The target is the cell division protein SepF from a Candidatus Aenigmatarchaeota archaeon.

Target sequence: MGLLSDLFKGLKAEEDLMEVPEEGEERPRVNVRVEKLHDFVDVERISRLLKEGNIIFLKTAELQKKDLGEFQNSVQKLKRNCTQFGWDIVGLEEGYLILTPAFARIER

Starting nanobody, numbered sequentially: QVQLVESGGGLVQAGGSLRLSCAASGSLFGINYMGWYRQAPGKQRELVAAILSETLTKYADSVKGRFTLSRDNAKNTVYLQMNSLKPEDTAVYYCNVFSVDSYWGQGTQVTVSS

Computed backbone of the complex, before any changes:
């Protein structure tokens, strides 16, 4: 009765004092941002958002309408940045691109 | 990789018509636009027509009303119907497909004689 019972009471009391929050654990959130590419200068802004760990759904149709050459140059720069930083990039129909930071890959 | 097969070029008299086609094959995921550029000797390559979306097709001013770009999605093919051809339309015509990378056809010569 002595030592074994006291040991069990000690373990039980310590477990009863432990409080594990069921809802306090923070899970990292990944933001998916819907952005628009207005011009070549926007490449730096989009790249900064990717460095911050955002997934980018990028609308480019208005830039394509305005200046196809600037659109192509902007995508080339984005692609170079993706290669440099380990990001991923893919085109979609209707002038959308998806860009993902290094922790994510686009399945094709 | 995207492969482009162009056809339909040739020699035609002024006022005549030609229909260019460009069949795309290979890894076609994520194509943003399809279209045609042209380059005359000593000039820069210029846009002729491009389908940018289901609701937007862009034409160069010099061809508007004479050329019609259309797409057959089932065949992954674009067509450039060229009517009322003029000697200044003489050029090498290039199919262009853009996704994240730009893909170009080999070019097809269009020659419009007086």

All structures and outcomes here come from computational prediction, not from an assay.

## Variant 1: D101W and S102T

According to the model, D101W with S102T likely diminishes binding sharply relative to the starting design, the first incumbent. In the binder's CDR3, Asp101 forms a salt bridge with target Lys79, whereas Ser102 has no consistent contact. Tryptophan cannot supply that charge pair, and the variant cannot be placed reliably on the target. The two mutations' effects are not separated.

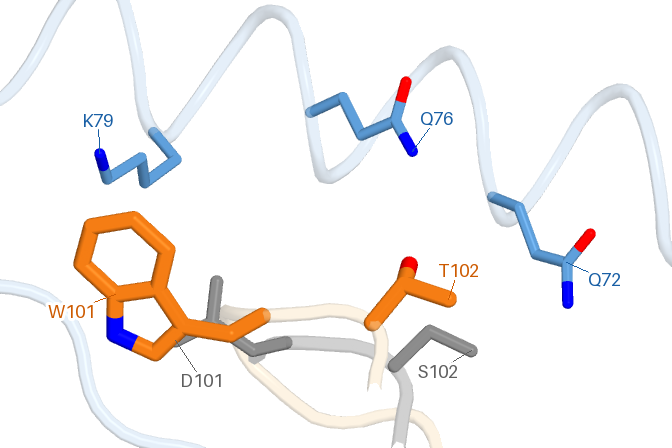
D101W and S102T with target Gln72, Gln76 and Lys79; in close-ups, old side chains are gray, new ones orange and target residues blue. Here and below, any dashes link polar atoms that lie close in one sampled model; some don't hold up in repeat predictions, and the text doesn't count them.

## Variant 2: G30K and S53F

If G30K and S53F are introduced, predicted binding falls steeply. Binder Gly30 (CDR1) grazes target Gly91 and Leu92, and binder Ser53 (CDR2) grazes target Glu94. No dependable binding mode emerges after the change. Both replacements are much larger, so either may crowd the interface.

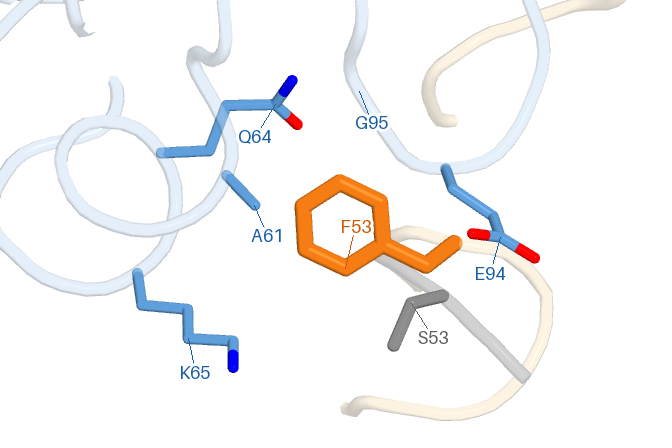
S53F with target Ala61, Gln64, Lys65, Glu94 and Gly95.

## Variant 3: D101F

The D101F variant shows greatly reduced predicted binding. This single mutation removes the carboxylate that pairs with target Lys79 and leaves the binder's placement uncertain. Together with variant 1, it suggests that an aromatic ring is a poor substitute for negative charge here.

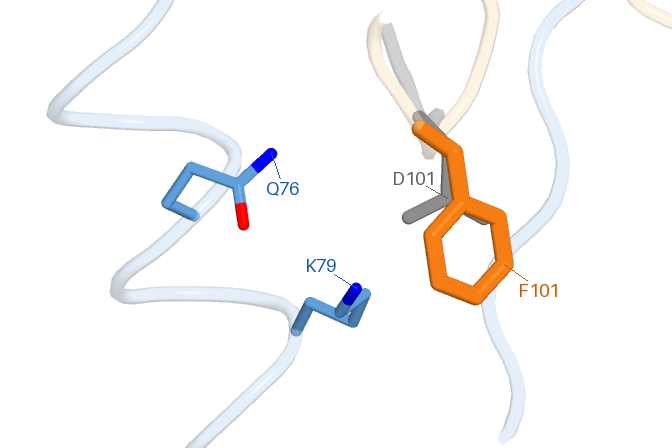
D101F with target Gln76 and Lys79.

## Variant 4: L52F

The computed annotation for L52F is affinity-reducing. Both leucine and phenylalanine at this CDR2 position rest against target Gln64 and Leu68, but the binder's framework Leu47 loses contact with Leu68. The larger ring gains no new partner and may disturb the fit against this helix.

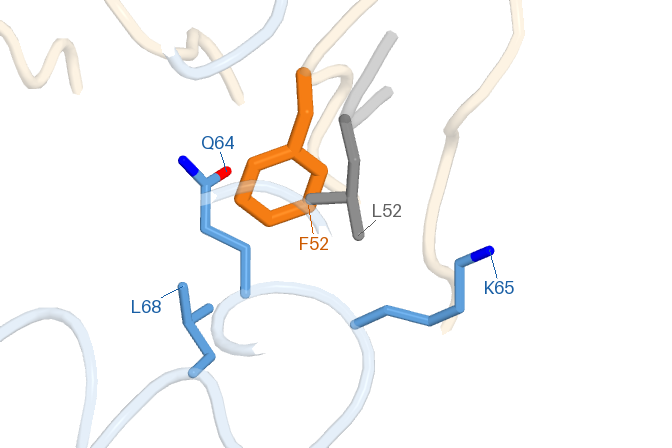
L52F with target Gln64, Lys65 and Leu68.

## Variant 5: Y33G and L56I

Once Y33G and L56I are introduced, the nanobody is predicted to bind about as tightly as before. Glycine in CDR1 gives up Tyr33's packing against target Leu68 and its hydrogen bond to target Gln72. In CDR2, Ile56 contacts target Lys65 as leucine does. Binder Phe98 shifts from target Gln72 and Val75 to Leu68, which may partly compensate for the missing ring. The incumbent is retained.

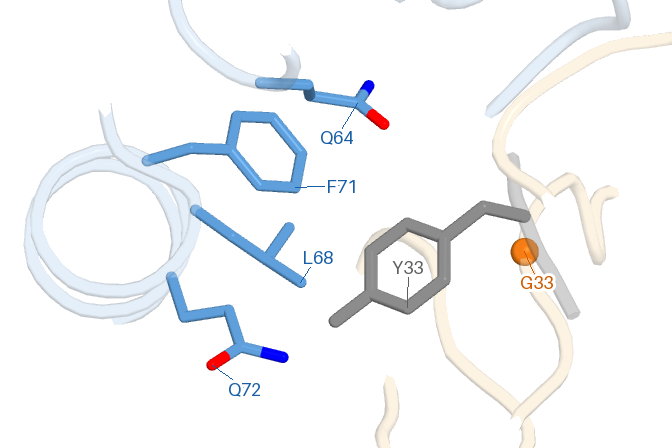
Y33G with target Gln64, Leu68, Phe71 and Gln72.

## Variant 6: F29Y and F98L

The model indicates that F29Y with F98L likely weakens binding severely. Binder Phe29 (CDR1) lies against target strand residues Val90 and Leu92, while binder Phe98 (CDR3) covers helical Phe71, Gln72 and Val75. The variant has no reliable docked position. Adding a hydroxyl at one nonpolar contact or removing the ring from the other could be responsible.

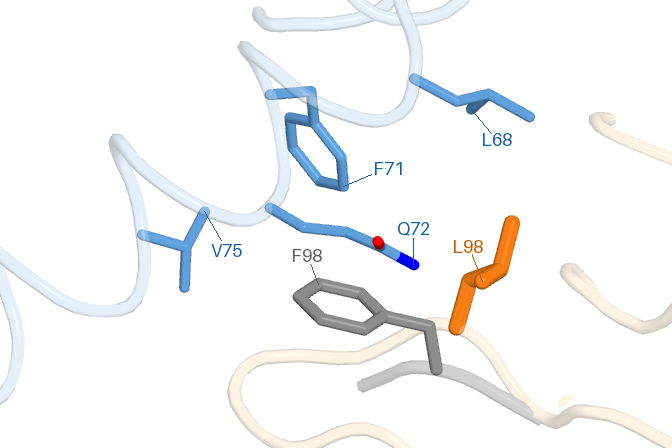
F98L, with the variant superimposed on the earlier design's pose, beside target Leu68, Phe71, Gln72 and Val75.

## Variant 7: N32L and N96M

If N32L and N96M are made, predicted binding goes up. Binder Asn32 (CDR1) only brushes a largely nonpolar patch between the target's helix and strands. Leucine settles onto Phe71, Gly91, Gly95 and Leu97 there, and binder Val100 gains target Val75. Binder residue 96 (CDR3) skims target Gln72 in both forms. Hydrophobic filling by Leu32 is the plausible explanation, though it is not isolated. Both mutations enter the incumbent.

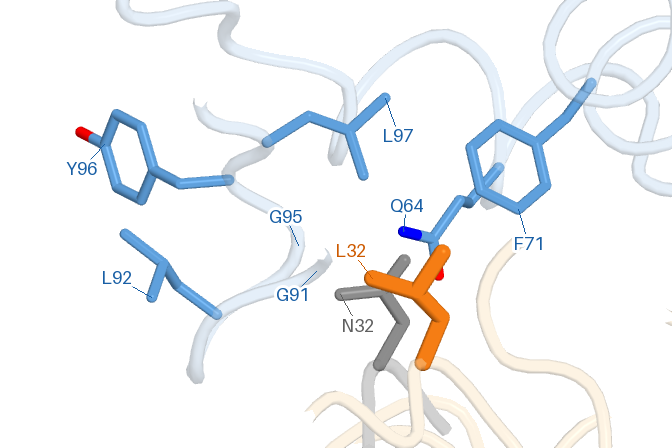
N32L with target Gln64, Phe71, Gly91, Leu92, Gly95, Tyr96 and Leu97.

## Variant 8: Y33L and F98V

The Y33L/F98V variant shows far weaker predicted binding. In the incumbent, Tyr33 covers target Leu68 and Phe71 and hydrogen-bonds to Gln72, while binder Phe98 spans target Phe71, Gln72, Val75 and Gln76. With both rings replaced, no convincing complex is predicted. Since variant 5 tolerates losing Tyr33, suspicion falls more on shrinking Phe98.

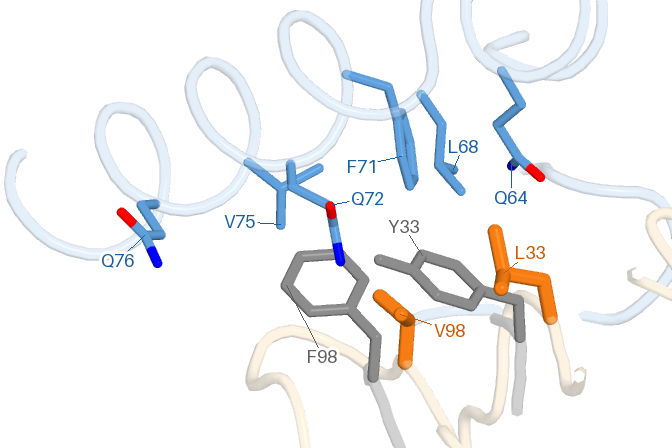
Y33L and F98V with target Gln64, Leu68, Phe71, Gln72, Val75 and Gln76.

## Variant 9: L56D

L56D is annotated as affinity-enhancing in the prediction. Where leucine merely leans on target Lys65, aspartate forms a salt bridge, so charge complementarity probably drives the gain. Binder Ser53 also gains backbone and side-chain hydrogen bonds with target Gln64 and packs against Glu94, although binder Phe29 loses target Arg108. Asp56 is carried forward.

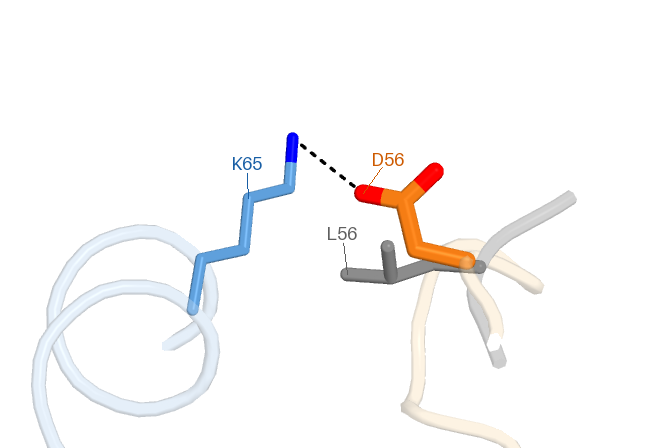
L56D with target Lys65.

## Variant 10: E54M and T57I

With E54M and T57I in CDR2, the nanobody becomes a tighter binder in the model. Binder Glu54 touches target Ala61 and forms a salt bridge with Lys65; methionine instead lies against target loop residue Glu94. A neutral side chain may suit this acidic neighbor better, particularly with binder Asp56 available to Lys65. Binder residue 57 has no stable contact in either form. Both mutations are kept.

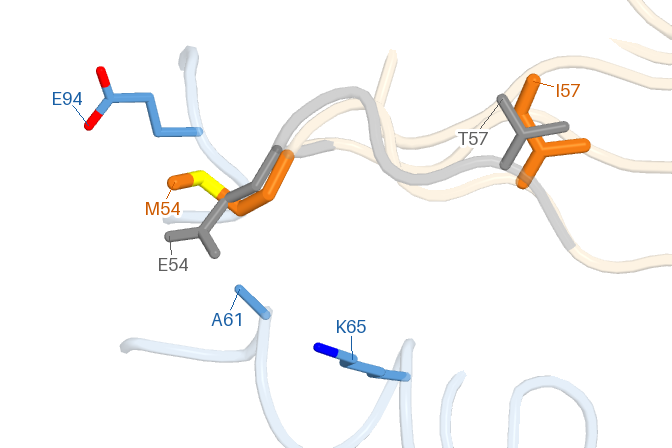
E54M and T57I with target Ala61, Lys65 and Glu94.

## Variant 11: M54E

By the model's account, M54E likely diminishes binding. The restored glutamate finds no lasting partner, and the packing against target Glu94 disappears. Binder Ser53 also loses its hydrogen bonds to target Gln64, and binder Leu32 loses target Gly95. Because Ile57 remains, this reversion supports a contribution from Met54 itself.

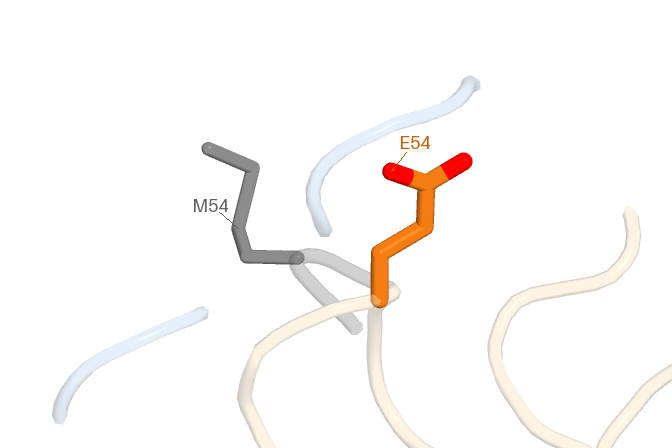
M54E, with the old binder superimposed on the new pose and no target residue near enough to draw.

## Variant 12: L32P and Y33F

If L32P and Y33F are combined, predicted binding drops markedly. Proline loses Leu32's contacts with target Phe71, Gly95 and Leu97 and may distort CDR1. Phe33 keeps target Leu68 but loses Phe71 and, lacking a hydroxyl, the hydrogen bond to Gln72. The vacated leucine site is the likelier cause, although the mutations are not separated.

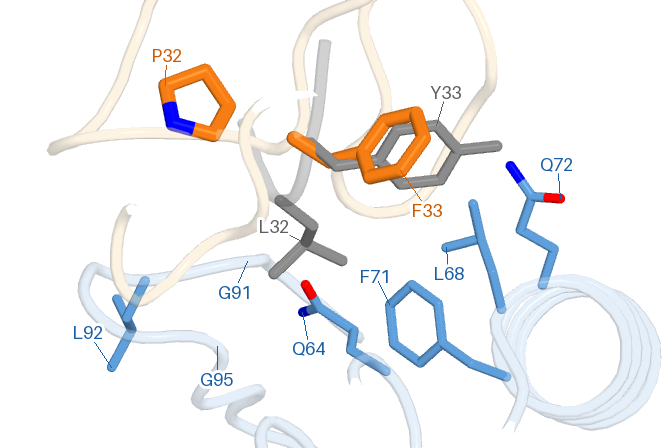
L32P and Y33F with target Gln64, Leu68, Phe71, Gln72, Gly91, Leu92 and Gly95.

## Variant 13: F98Y

The F98Y variant shows reduced binding in the prediction. Tyrosine retains target Phe71, Gln72 and Val75 but loses Gln76, and new contacts from binder Tyr33, Leu52 and Met54 do not compensate. The added hydroxyl gains no hydrogen bond and may fit poorly against this helical face.

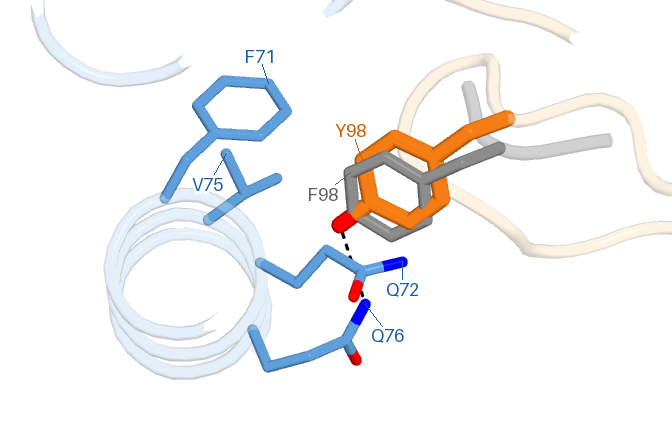
F98Y with target Phe71, Gln72, Val75 and Gln76.

## Variant 14: D56E and V100L

The predicted annotation for D56E with V100L is affinity-reducing. In this comparison, both acids at binder position 56 simply pack against target Lys65. In CDR3, Val100 contacts target Val75, Ile89 and Val90, whereas leucine retains only Ile89; binder Leu32 also loses target Gly95. Compact valine appears to fit better between helix and strand, though D56E may contribute.

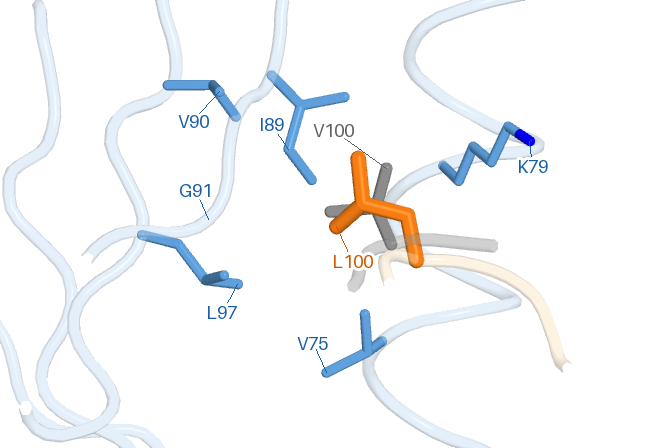
V100L with target Val75, Lys79, Ile89, Val90, Gly91 and Leu97.

## Variant 15: S53D and K58R

Once S53D and K58R are introduced in CDR2, the nanobody becomes a much weaker binder in the model. Aspartate loses Ser53's hydrogen bonds to target Gln64 and its contact with Glu94, which may repel it. Binder Lys58 touches target Leu68 and hydrogen-bonds to the Lys65 backbone; arginine bonds to the Gln64 backbone instead. Binder Met54 also leaves Glu94. Either mutation could be unsettling the loop.

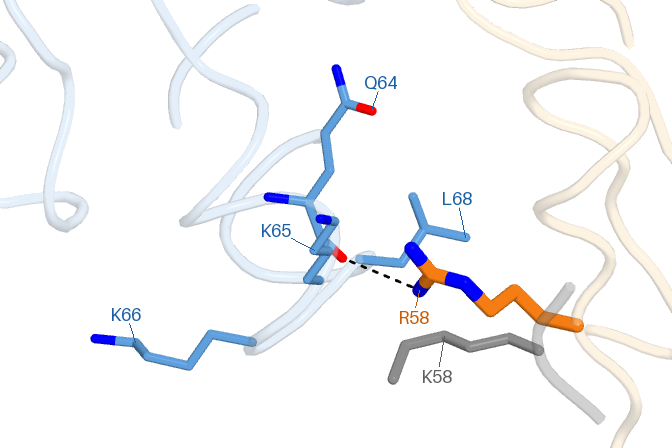
K58R with target Gln64, Lys65, Lys66 and Leu68.

## Variant 16: L32F

According to the model, L32F likely diminishes binding substantially. Phenylalanine keeps leucine's partners and adds target Gly91 and Tyr96. However, binder Ser53 loses its backbone hydrogen bond to target Gln64, and binder Phe98 and Val100 lose target Gln76 and Val75, respectively, although Val100 gains Lys79. The ring probably overfills the site and displaces neighboring loops.

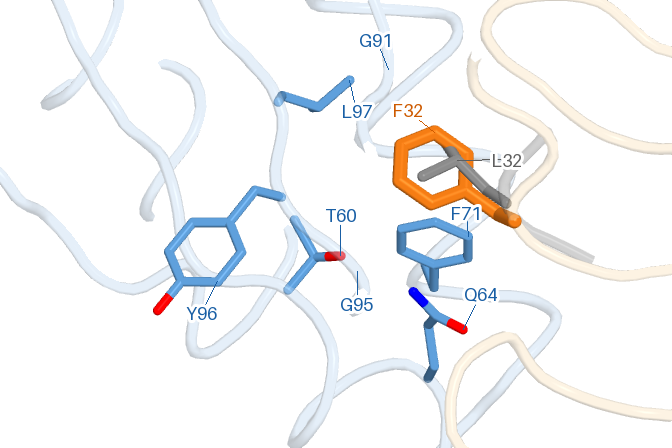
L32F with target Thr60, Gln64, Phe71, Gly91, Gly95, Tyr96 and Leu97.

## Variant 17: L28I and M34E

If L28I and M34E are made, predicted binding rises. Neither CDR1 position contacts the target consistently, before or after. Elsewhere, binder Tyr33 gains packing against target Gln72, Met54 against Ala61, and Val100 against Lys79. The effect may be indirect, and the contacts do not reveal its cause. Both mutations join the incumbent.

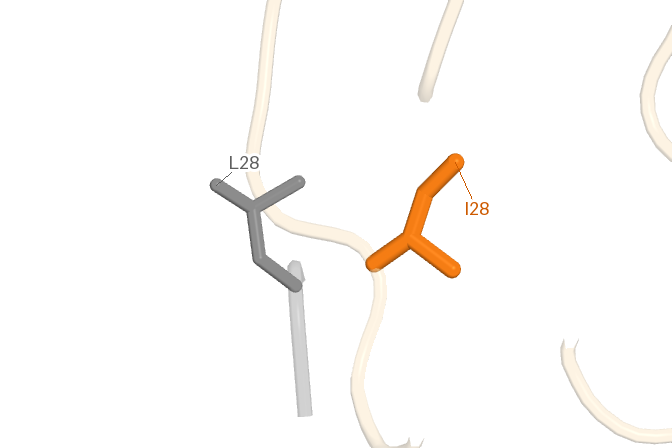
L28I, with no target residue near enough to draw.

## Variant 18: L32V and D101R

The L32V/D101R variant shows strongly reduced predicted binding. The shorter valine keeps target Phe71 but loses Gly91, Gly95 and Leu97. Arginine forfeits the salt bridge to target Lys79, which shares its positive charge, and finds no steady partner. Underfilling and charge reversal are both plausible causes.

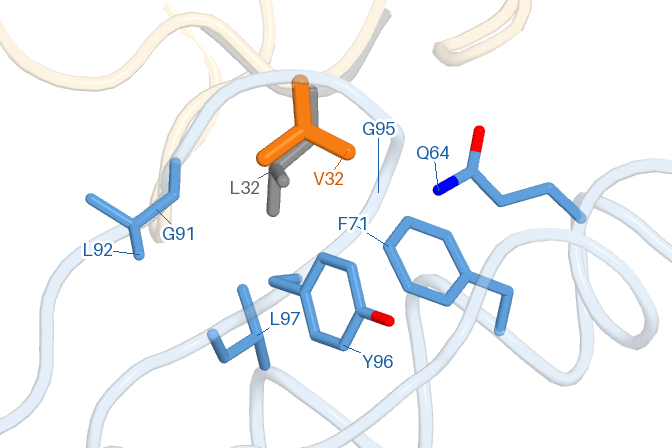
L32V with target Gln64, Phe71, Gly91, Leu92, Gly95, Tyr96 and Leu97.

## Final design

The best design is variant 17, carrying L28I, N32L, M34E, E54M, L56D, T57I and N96M. It has a confidently modelled interface and is predicted to bind far better than the starting nanobody.

Final sequence: QVQLVESGGGLVQAGGSLRLSCAASGSIFGILYEGWYRQAPGKQRELVAAILSMTDIKYADSVKGRFTLSRDNAKNTVYLQMNSLKPEDTAVYYCMVFSVDSYWGQGTQVTVSS

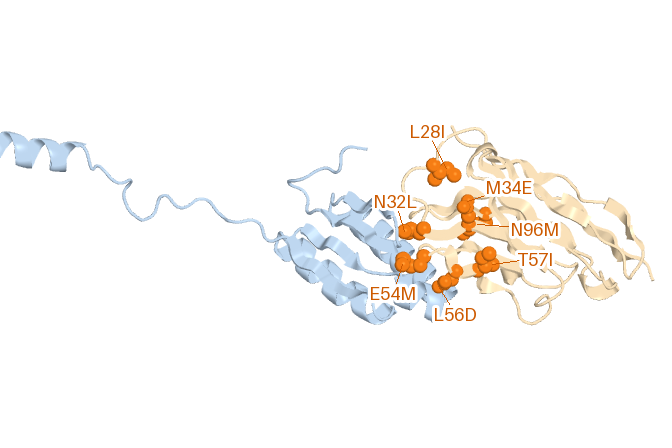
The final complex, with the target pale blue, the binder pale orange and side chains that differ from the start as orange spheres.

The predictions favor a closely fitted hydrophobic center. Binder position 32 suits leucine, against target Phe71, Gly91, Gly95 and Leu97; phenylalanine appears too large, and variants containing valine or proline lose contacts there. Position 98 favors phenylalanine over tyrosine on the helix from target Phe71 to Gln76, and both variants with smaller replacements fare badly. Binder Val100 fits among target Val75, Ile89 and Val90, and Leu52 is preferable to phenylalanine beside target Gln64 and Leu68. Binder Phe29, Tyr33 and Lys58 add further contacts, although one variant tolerates losing the tyrosine.

Around this center, the predictions favor aspartates at binder positions 56 and 101, facing target Lys65 and Lys79. Near target Gln64 and Glu94, they favor neutral residues: a small hydrogen-bonding serine at binder position 53 and methionine at 54. They disfavor removing the negative charge opposite Lys79, placing acids beside Glu94, and enlarging side chains that already fit.